# A Nanobody Interface on a Metal-Binding Protein from *Moritella*

The target is a metal-binding protein from *Moritella*, possibly one domain of it.

Target sequence: MTESIHGREIVALLAAQSQGMKEAELLNLIGKQFPQDLFHTCKIKGMDKAQILANMMTKGRIVEKNSVLVAETSCGCKNK

Starting nanobody, numbered sequentially from its first residue: QVQLVESGGGLVQAGGSLRLSCAASGIISSIYRMGWYRQAPGKERELVAGIIAFDGGTYYADSVKGRFTISRDNAKNTVYLQMNSLKPEDTAVYYCAARIYSDYYSLYWGQGTQVTVSS

Co-folded model of the target and the binder:
């Protein structure tokens, strides 16, 4: 069955990119890394890659700076 | 195939308030995210605020948090930016933008509305 990916994996993927990424490039990378295109958070399930990216932006985990997206280091209780 | 029209810009004194509107038309069912960007002369266009069609979630640039509020009406065809406690630094052309579902996740822009904050 298709395994759903937690949004923190998207944040971690972006964090590994040190210089951030343009949104289109990040969405392409997410699609290649997680081809099942099924994501969740603790509160919301059944999101596609565009939806989970936008959700991480509303949570402040991903922010847009200088025309690229960067991962923010603020950490919630959801780390393990 | 989405058109965005901004309105509500103008001249306002520092400390004042202004409300921008962005009306969307065309194939609006494909829009998953809308937002506001701004560009001051000689600077790059920067994010101000965004709102997600899916769940109504919002996000803001640090420079406007607590002062600006993005919202949409129930029809989801119009997005607003309420700007309070305006500063001369907020002077810029404000652009509405929409992200749509597509192979390239296209970004559509309005033509912009001038906001000028005088001291």
């Amino acid at each position: 069955m298709t395994e759903s990916i937690h949004g923190r994996e998207i944040v971690a993927l972006l964090a590994a990119q040190s210089q951030g990424m343009k949104e289109a490039e990040l969405l392409n990378l997410i699609g290649k890394q997680f081809p099942q295109d099924l994501f969740h958070t603790c509160k919301i399930k059944g999101m596609d890659k565009a939806q989970i990216l936008a959700n991480m932006m509303t949570k402040g985990r991903i922010v847009e700076k200088n025309s690229v997206l960067v991962a923010e280091t603020s950490c919630g209780c959801k780390n393990k | 195939q989405v058109q965005l029209v901004e309105s509500g810009g103008g001249l306002v004194q520092a400390g004042g308030s202004l409300r921008l509107s962005c009306a969307a038309s065309g194939i609006i069912s494909s829009i998953y995210r809308m937002g506001w960007y701004r560009q001051a002369p000689g600077k790059e266009r920067e994010l101000v605020a965004g709102i997600i069609a899916f769940d109504g979630g919002t996000y803001y640039a640090d420079s406007v948090k607590g002062r600006f509020t993005i919202s949409r009406d129930n029809a989801k065809n119009t997005v607003y930016l309420q700007m309070n406690s305006l500063k001369p630094e907020d002077t810029a052309v404000y652009y509405c933008a929409a992200r749509i579902y597509s192979d390239y996740y296209s970004l559509y822009w309005g033509q912009g509305t001038q906001v000028t904050v005088s001291s």

All the structures here, and all the effects on binding, are computed; none has been measured.

## CDR1 and CDR3 around the target's Glu23 and Ala50

The first trial makes the mutation Tyr105His in CDR3. In the starting design, the first running best, Tyr105 packs against the target's Leu27, Lys49 and Ala50 and hydrogen-bonds to Lys49. Predicted affinity is essentially unchanged, and the running best stays as it is. His105 now rests on the target's Ala24, while the binder's Tyr104 reaches Ala50. That substitute contact may offset what the smaller ring gives up.

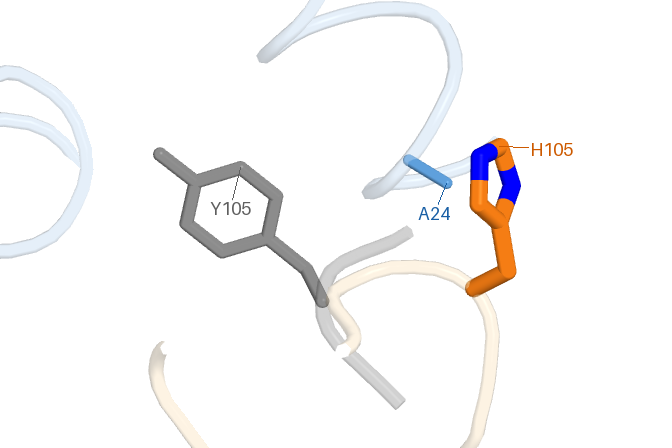
Close-up of Tyr105His, with the old binder laid onto the new pose: old side chain gray, new one orange, the target's Ala24 blue. Only one of the repeated predictions is pictured each time, with dashes for its possible hydrogen bonds; the text goes by what most predictions agree on, which may be fewer bonds.

The next trial turns to CDR1 with Arg33Gln. Arg33 forms a salt bridge with the target's Glu23. The mutant is predicted to bind far more weakly than the running best and is not carried forward. The model gives no dependable position for Gln33, so its contacts cannot be read. The likely reason is charge: glutamine is polar but neutral, and cannot form a salt bridge with a glutamate.

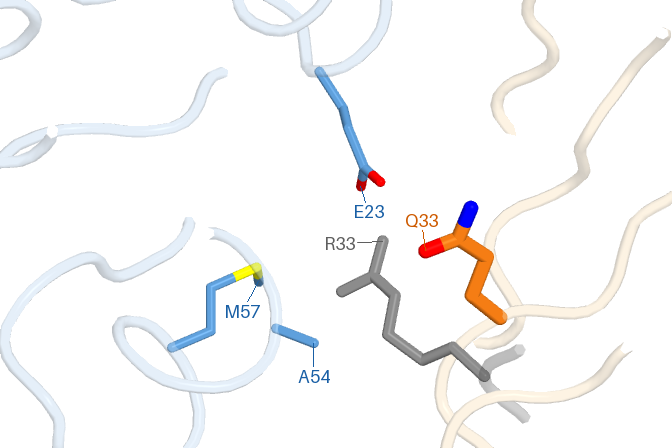
Close-up of Arg33Gln with the target's Glu23, Ala54 and Met57.

Two mutations enter together in the following trial: Tyr32Trp in CDR1 and Tyr105Gln in CDR3. Tyr32 packs on the target's Ala50, and Tyr105 makes the contacts with Leu27, Lys49 and Ala50 already described. The pair is expected to reduce affinity, and the running best is kept. Neither new side chain is placed reliably. Tryptophan is bulkier than tyrosine and glutamine lacks a ring, but the trial cannot say which change does the harm.

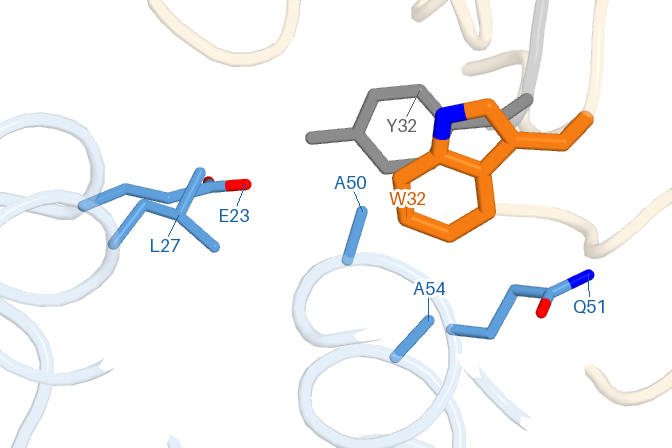
Close-up of Tyr32Trp with the target's Glu23, Leu27, Ala50, Gln51 and Ala54.

Tyr32Met then tests position 32 alone, replacing the aromatic ring that lies on Ala50 with a flexible, nonpolar chain. Predicted affinity is again lower than that of the running best, which stands. Met32 has no well-defined placement in the model. Methionine can still make nonpolar contact, so the loss may reflect the missing aromatic ring or hydroxyl group.

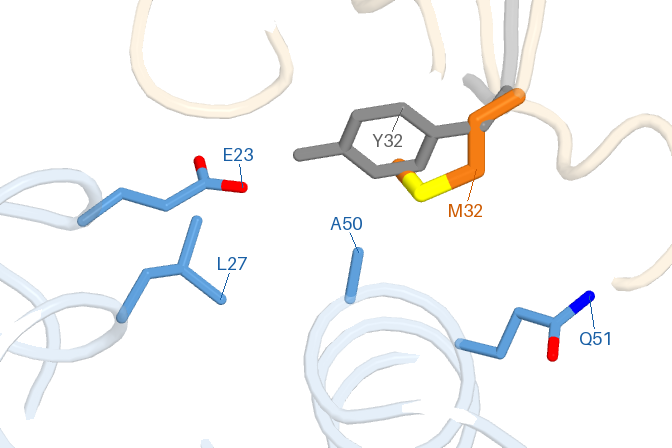
Close-up of Tyr32Met with the target's Glu23, Leu27, Ala50 and Gln51.

## CDR2 along the target's Ala54 to Thr58

Thr58Val is the next mutation. The binder's Thr58, in CDR2, makes only marginal contact with the target's own Thr58. The change is predicted to leave binding about where it was, and the running best does not move. Val58 grazes the same target residue. Valine is close to threonine in size, which probably explains why so little changes.

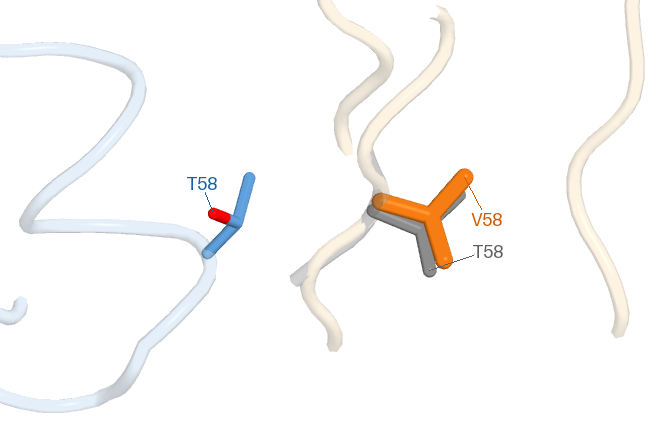
Close-up of Thr58Val with the target's Thr58.

Another trial pairs Ile52Phe in CDR2 with Tyr105Asp in CDR3. Ile52 packs on the target's Ala54 and Thr58; Tyr105 holds Leu27, Lys49 and Ala50. The double mutant is expected to bind about as tightly as the running best, so it is not adopted. The binder shifts its pose. Phe52 covers Ala54 and Met57, and Asp105 touches Ala24. Tyr32 gains a hydrogen bond to the backbone of Ala50 and Tyr104 packs on Ala24, while Tyr59 leaves Thr58 and Tyr101 loses its hydrogen bond to Gln51. Gains and losses seem to balance, though the separate effects stay hidden.

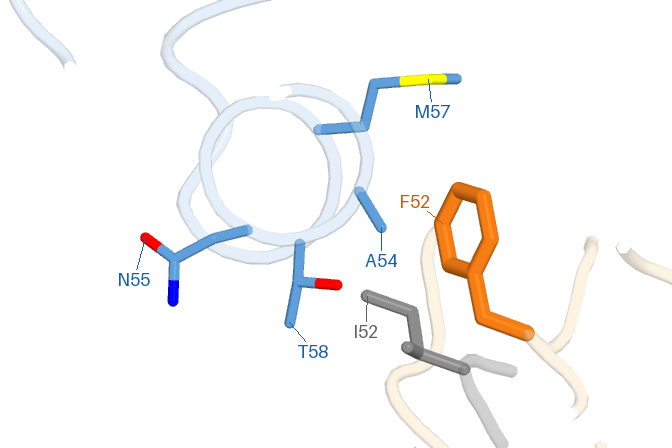
Close-up of Ile52Phe with the target's Ala54, Asn55, Met57 and Thr58.

Asp55Asn comes next, also in CDR2, where Asp55 lightly touches the target's Ile44 and Asn55. This mutant is predicted to bind far more tightly, and it becomes the running best. Asn55 makes the same slight contacts as before. The visible change is in CDR3, where Tyr101 gives up its hydrogen bond to Gln51, forms one to the target's Asp48, and packs on Asp48 and Ala50. Removing a negative charge may help, but the contacts do not fully account for so large a gain.

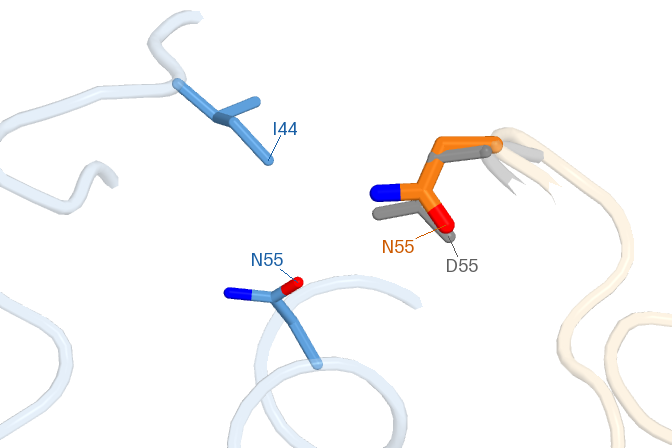
Close-up of Asp55Asn with the target's Ile44 and Asn55.

With Asn55 in place, Tyr59Thr is tried. Tyr59 packs on the target's Met57 and Thr58. Predicted affinity falls steeply, and the running best is retained. The position of Thr59 is too uncertain to assign contacts. Threonine is much smaller and has no aromatic ring, so it probably cannot cover the same surface.

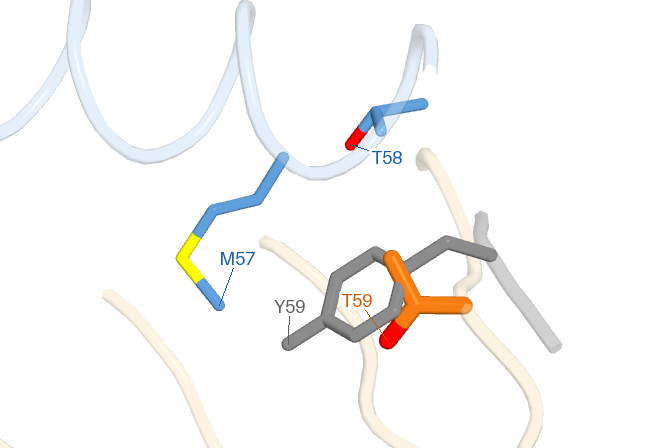
Close-up of Tyr59Thr with the target's Met57 and Thr58.

Ile28Thr and Ile52Phe are then combined. Ile28, in CDR1, has no lasting contact with the target, whereas Ile52 lies against Ala54 and Thr58. The pair is predicted to bind much more weakly than the running best and is dropped. Thr28 still finds no steady partner, and Phe52 sits on Ala54 and Met57. Elsewhere, Arg33 no longer packs on Met57, Tyr59 no longer packs on Thr58, and Tyr101 loses its hydrogen bond to Asp48. These losses fit the result, but do not show which mutation causes them.

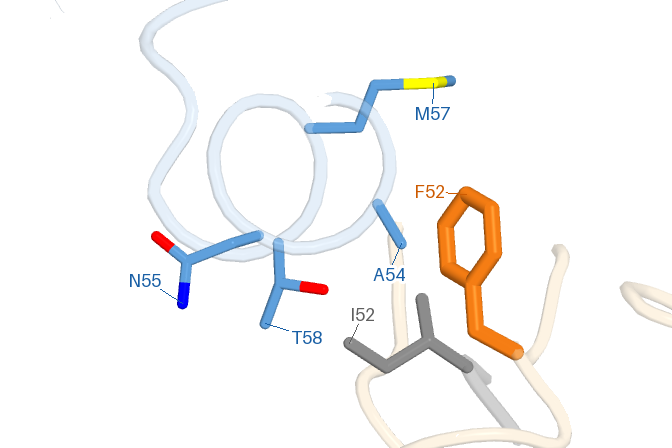
Close-up of Ile52Phe with the target's Ala54, Asn55, Met57 and Thr58.

Position 58 returns with Thr58Asn, again starting from a side chain that only brushes the target's Thr58. The mutant is expected to reduce affinity, and the running best remains. Asn58 has the same faint contact, so the contact itself does not explain the drop. Asparagine is larger and more polar than the valine tolerated earlier, which may be the difference.

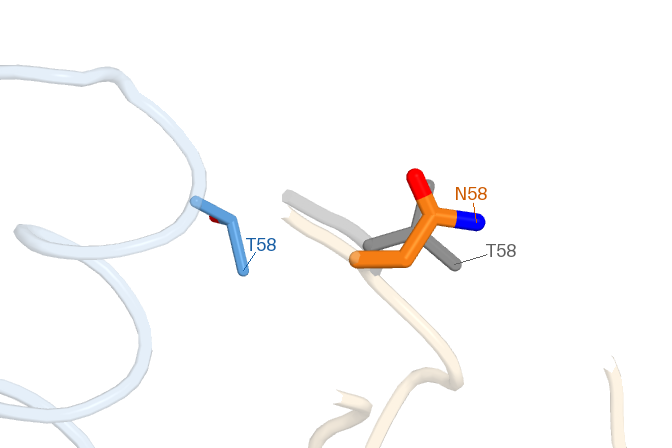
Close-up of Thr58Asn with the target's Thr58.

## CDR3 and the turn of CDR2

Tyr101Asn changes the CDR3 residue that, in the running best, hydrogen-bonds to the target's Asp48 and packs on Asp48 and Ala50. It is predicted to bind more tightly, and the running best now carries both Asn55 and Asn101. Asn101 keeps the hydrogen bond to Asp48 and the packing on Ala50, but no longer packs on Asp48. The contacts show what survives the change, not why affinity should rise.

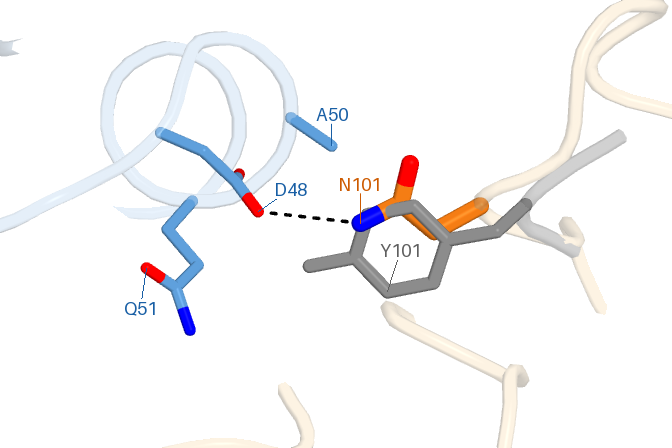
Close-up of Tyr101Asn with the target's Asp48, Ala50 and Gln51.

Gly57Asn follows in CDR2. Gly57 has no side chain and only skims the target's Thr58. The outcome is a large predicted loss of affinity, so glycine is kept. Asn57 actually packs on Thr58, which shows that an added contact need not be a useful one. Bulk where there was none is the probable problem.

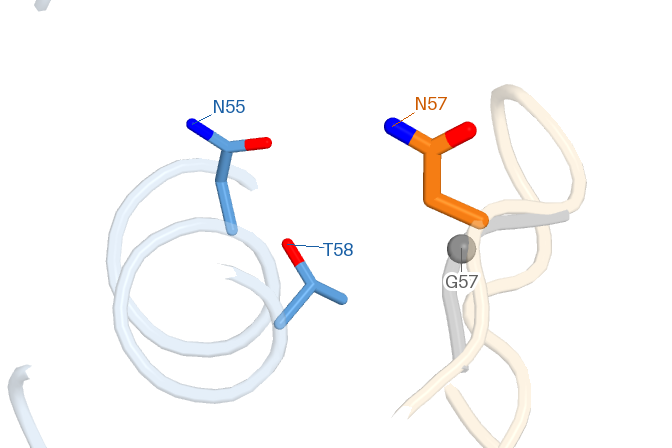
Close-up of Gly57Asn with the target's Asn55 and Thr58.

The next trial joins Asn55Asp, which restores the original CDR2 residue, to Tyr105Met. Asn55 lightly touches Ile44 and Asn55 of the target; Tyr105 now packs on Ala24 and Leu27. Together the mutations are predicted to weaken binding greatly, and the running best is unchanged. Asp55 keeps the slight contacts and Met105 keeps only Ala24. Tyr104 gains Leu27 and Ala50, but Arg33 loses a salt bridge with Glu64 and Asn101 leaves Ala50. The lost salt bridge may matter, though the two mutations cannot be separated.

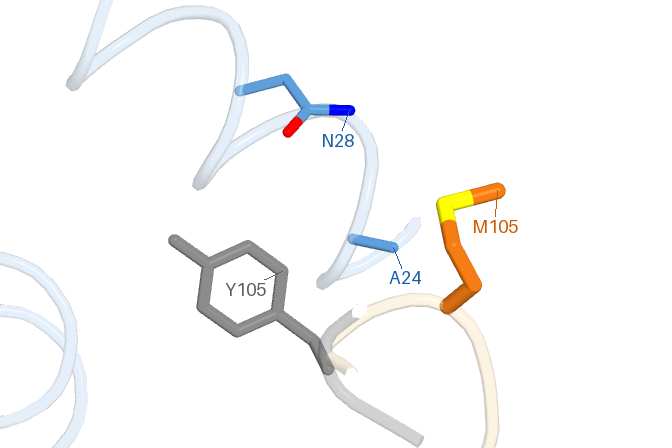
Close-up of Tyr105Met, with the old binder laid onto the new pose and the target's Ala24 and Asn28 shown.

Asp103Asn removes a negative charge from CDR3, at a residue in only passing contact with the target's Asn28. The mutant is expected to match the running best, which is kept. Asn103 makes the same passing contact. With so little touching the target here, the charge probably counts for little.

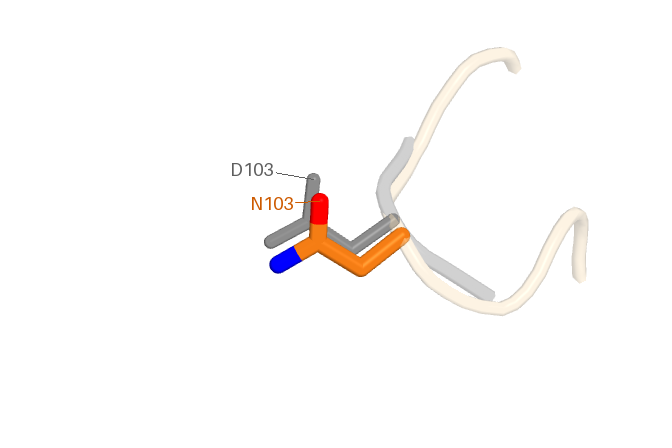
Close-up of Asp103Asn, with no target residue near enough to be drawn.

Gly57Ser revisits the CDR2 glycine that grazes Thr58, this time with a smaller side chain than asparagine. Predicted affinity is again far lower, and the running best stands. Like Asn57, Ser57 packs on Thr58. Even a small side chain appears to be too much at this position.

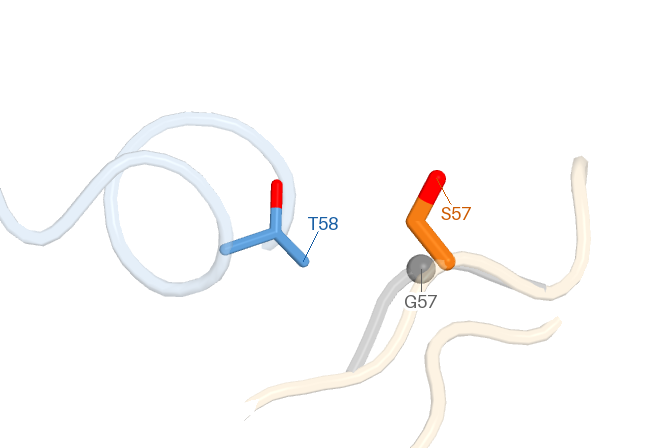
Close-up of Gly57Ser with the target's Thr58.

Arg99His and Asn101Tyr are made together in CDR3. Arg99 packs on the target's Glu23 and forms a salt bridge with it; Asn101 hydrogen-bonds to Asp48 and packs on Ala50. The pair is predicted to bind more tightly and becomes the running best. His99 hardly meets Glu23, but Tyr101 now packs on Leu27, Lys49 and Ala50, and Tyr105 packs on Glu23. The broader aromatic contact may outweigh the lost salt bridge, though neither mutation can be credited alone.

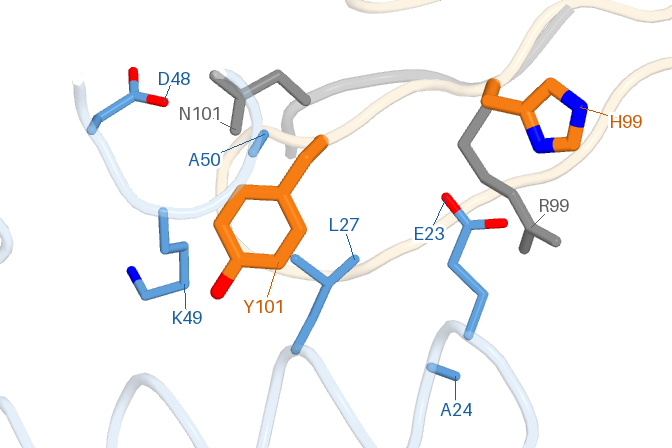
Close-up of Arg99His and Asn101Tyr with the target's Glu23, Ala24, Leu27, Asp48, Lys49 and Ala50.

## The complete interface

The overall best design is this last one. It differs from the start by Asp55Asn and Arg99His, and is predicted to bind far more tightly.

Final nanobody sequence: QVQLVESGGGLVQAGGSLRLSCAASGIISSIYRMGWYRQAPGKERELVAGIIAFNGGTYYADSVKGRFTISRDNAKNTVYLQMNSLKPEDTAVYYCAAHIYSDYYSLYWGQGTQVTVSS

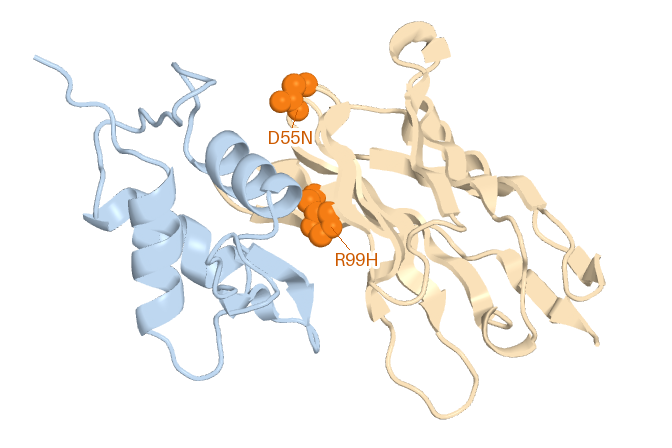
The whole final complex, with the target pale blue, the binder pale orange, and the side chains that differ from the start as orange spheres.

## What this target wants from a binder

The predictions favor a positive charge at binder position 33, where Arg33 pairs with the target's Glu23 and Glu64; neutral glutamine costs a great deal. They also favor aromatic side chains at two places: Tyr32 over Ala50 and Tyr59 over Met57 and Thr58. Ile52 on Ala54 and Thr58, and Phe54 on Ile44, Met47, Gln51 and Asn55, add nonpolar cover. Phe54 is never varied, nor is Tyr37, which bonds to Glu64, so their importance is inferred from contacts alone.

In CDR2, asparagine is favored over aspartate at position 55, glycine should stay at 57, and 58 accepts threonine or valine better than asparagine. Phenylalanine at 52 is tried only in pairs, with mixed results.

CDR3 depends more on context. Asparagine at 101 helps while Arg99 is present, yet tyrosine returns to advantage alongside His99. Position 105 tolerates histidine, while its other replacements are tested only in combination. The salt bridge from Arg99 seems dispensable when its neighbors cover the surface, whereas the one from Arg33 does not. What to avoid, then, is losing the charge at 33, trimming the ring at 59, or adding any side chain at 57, even one that gains a contact.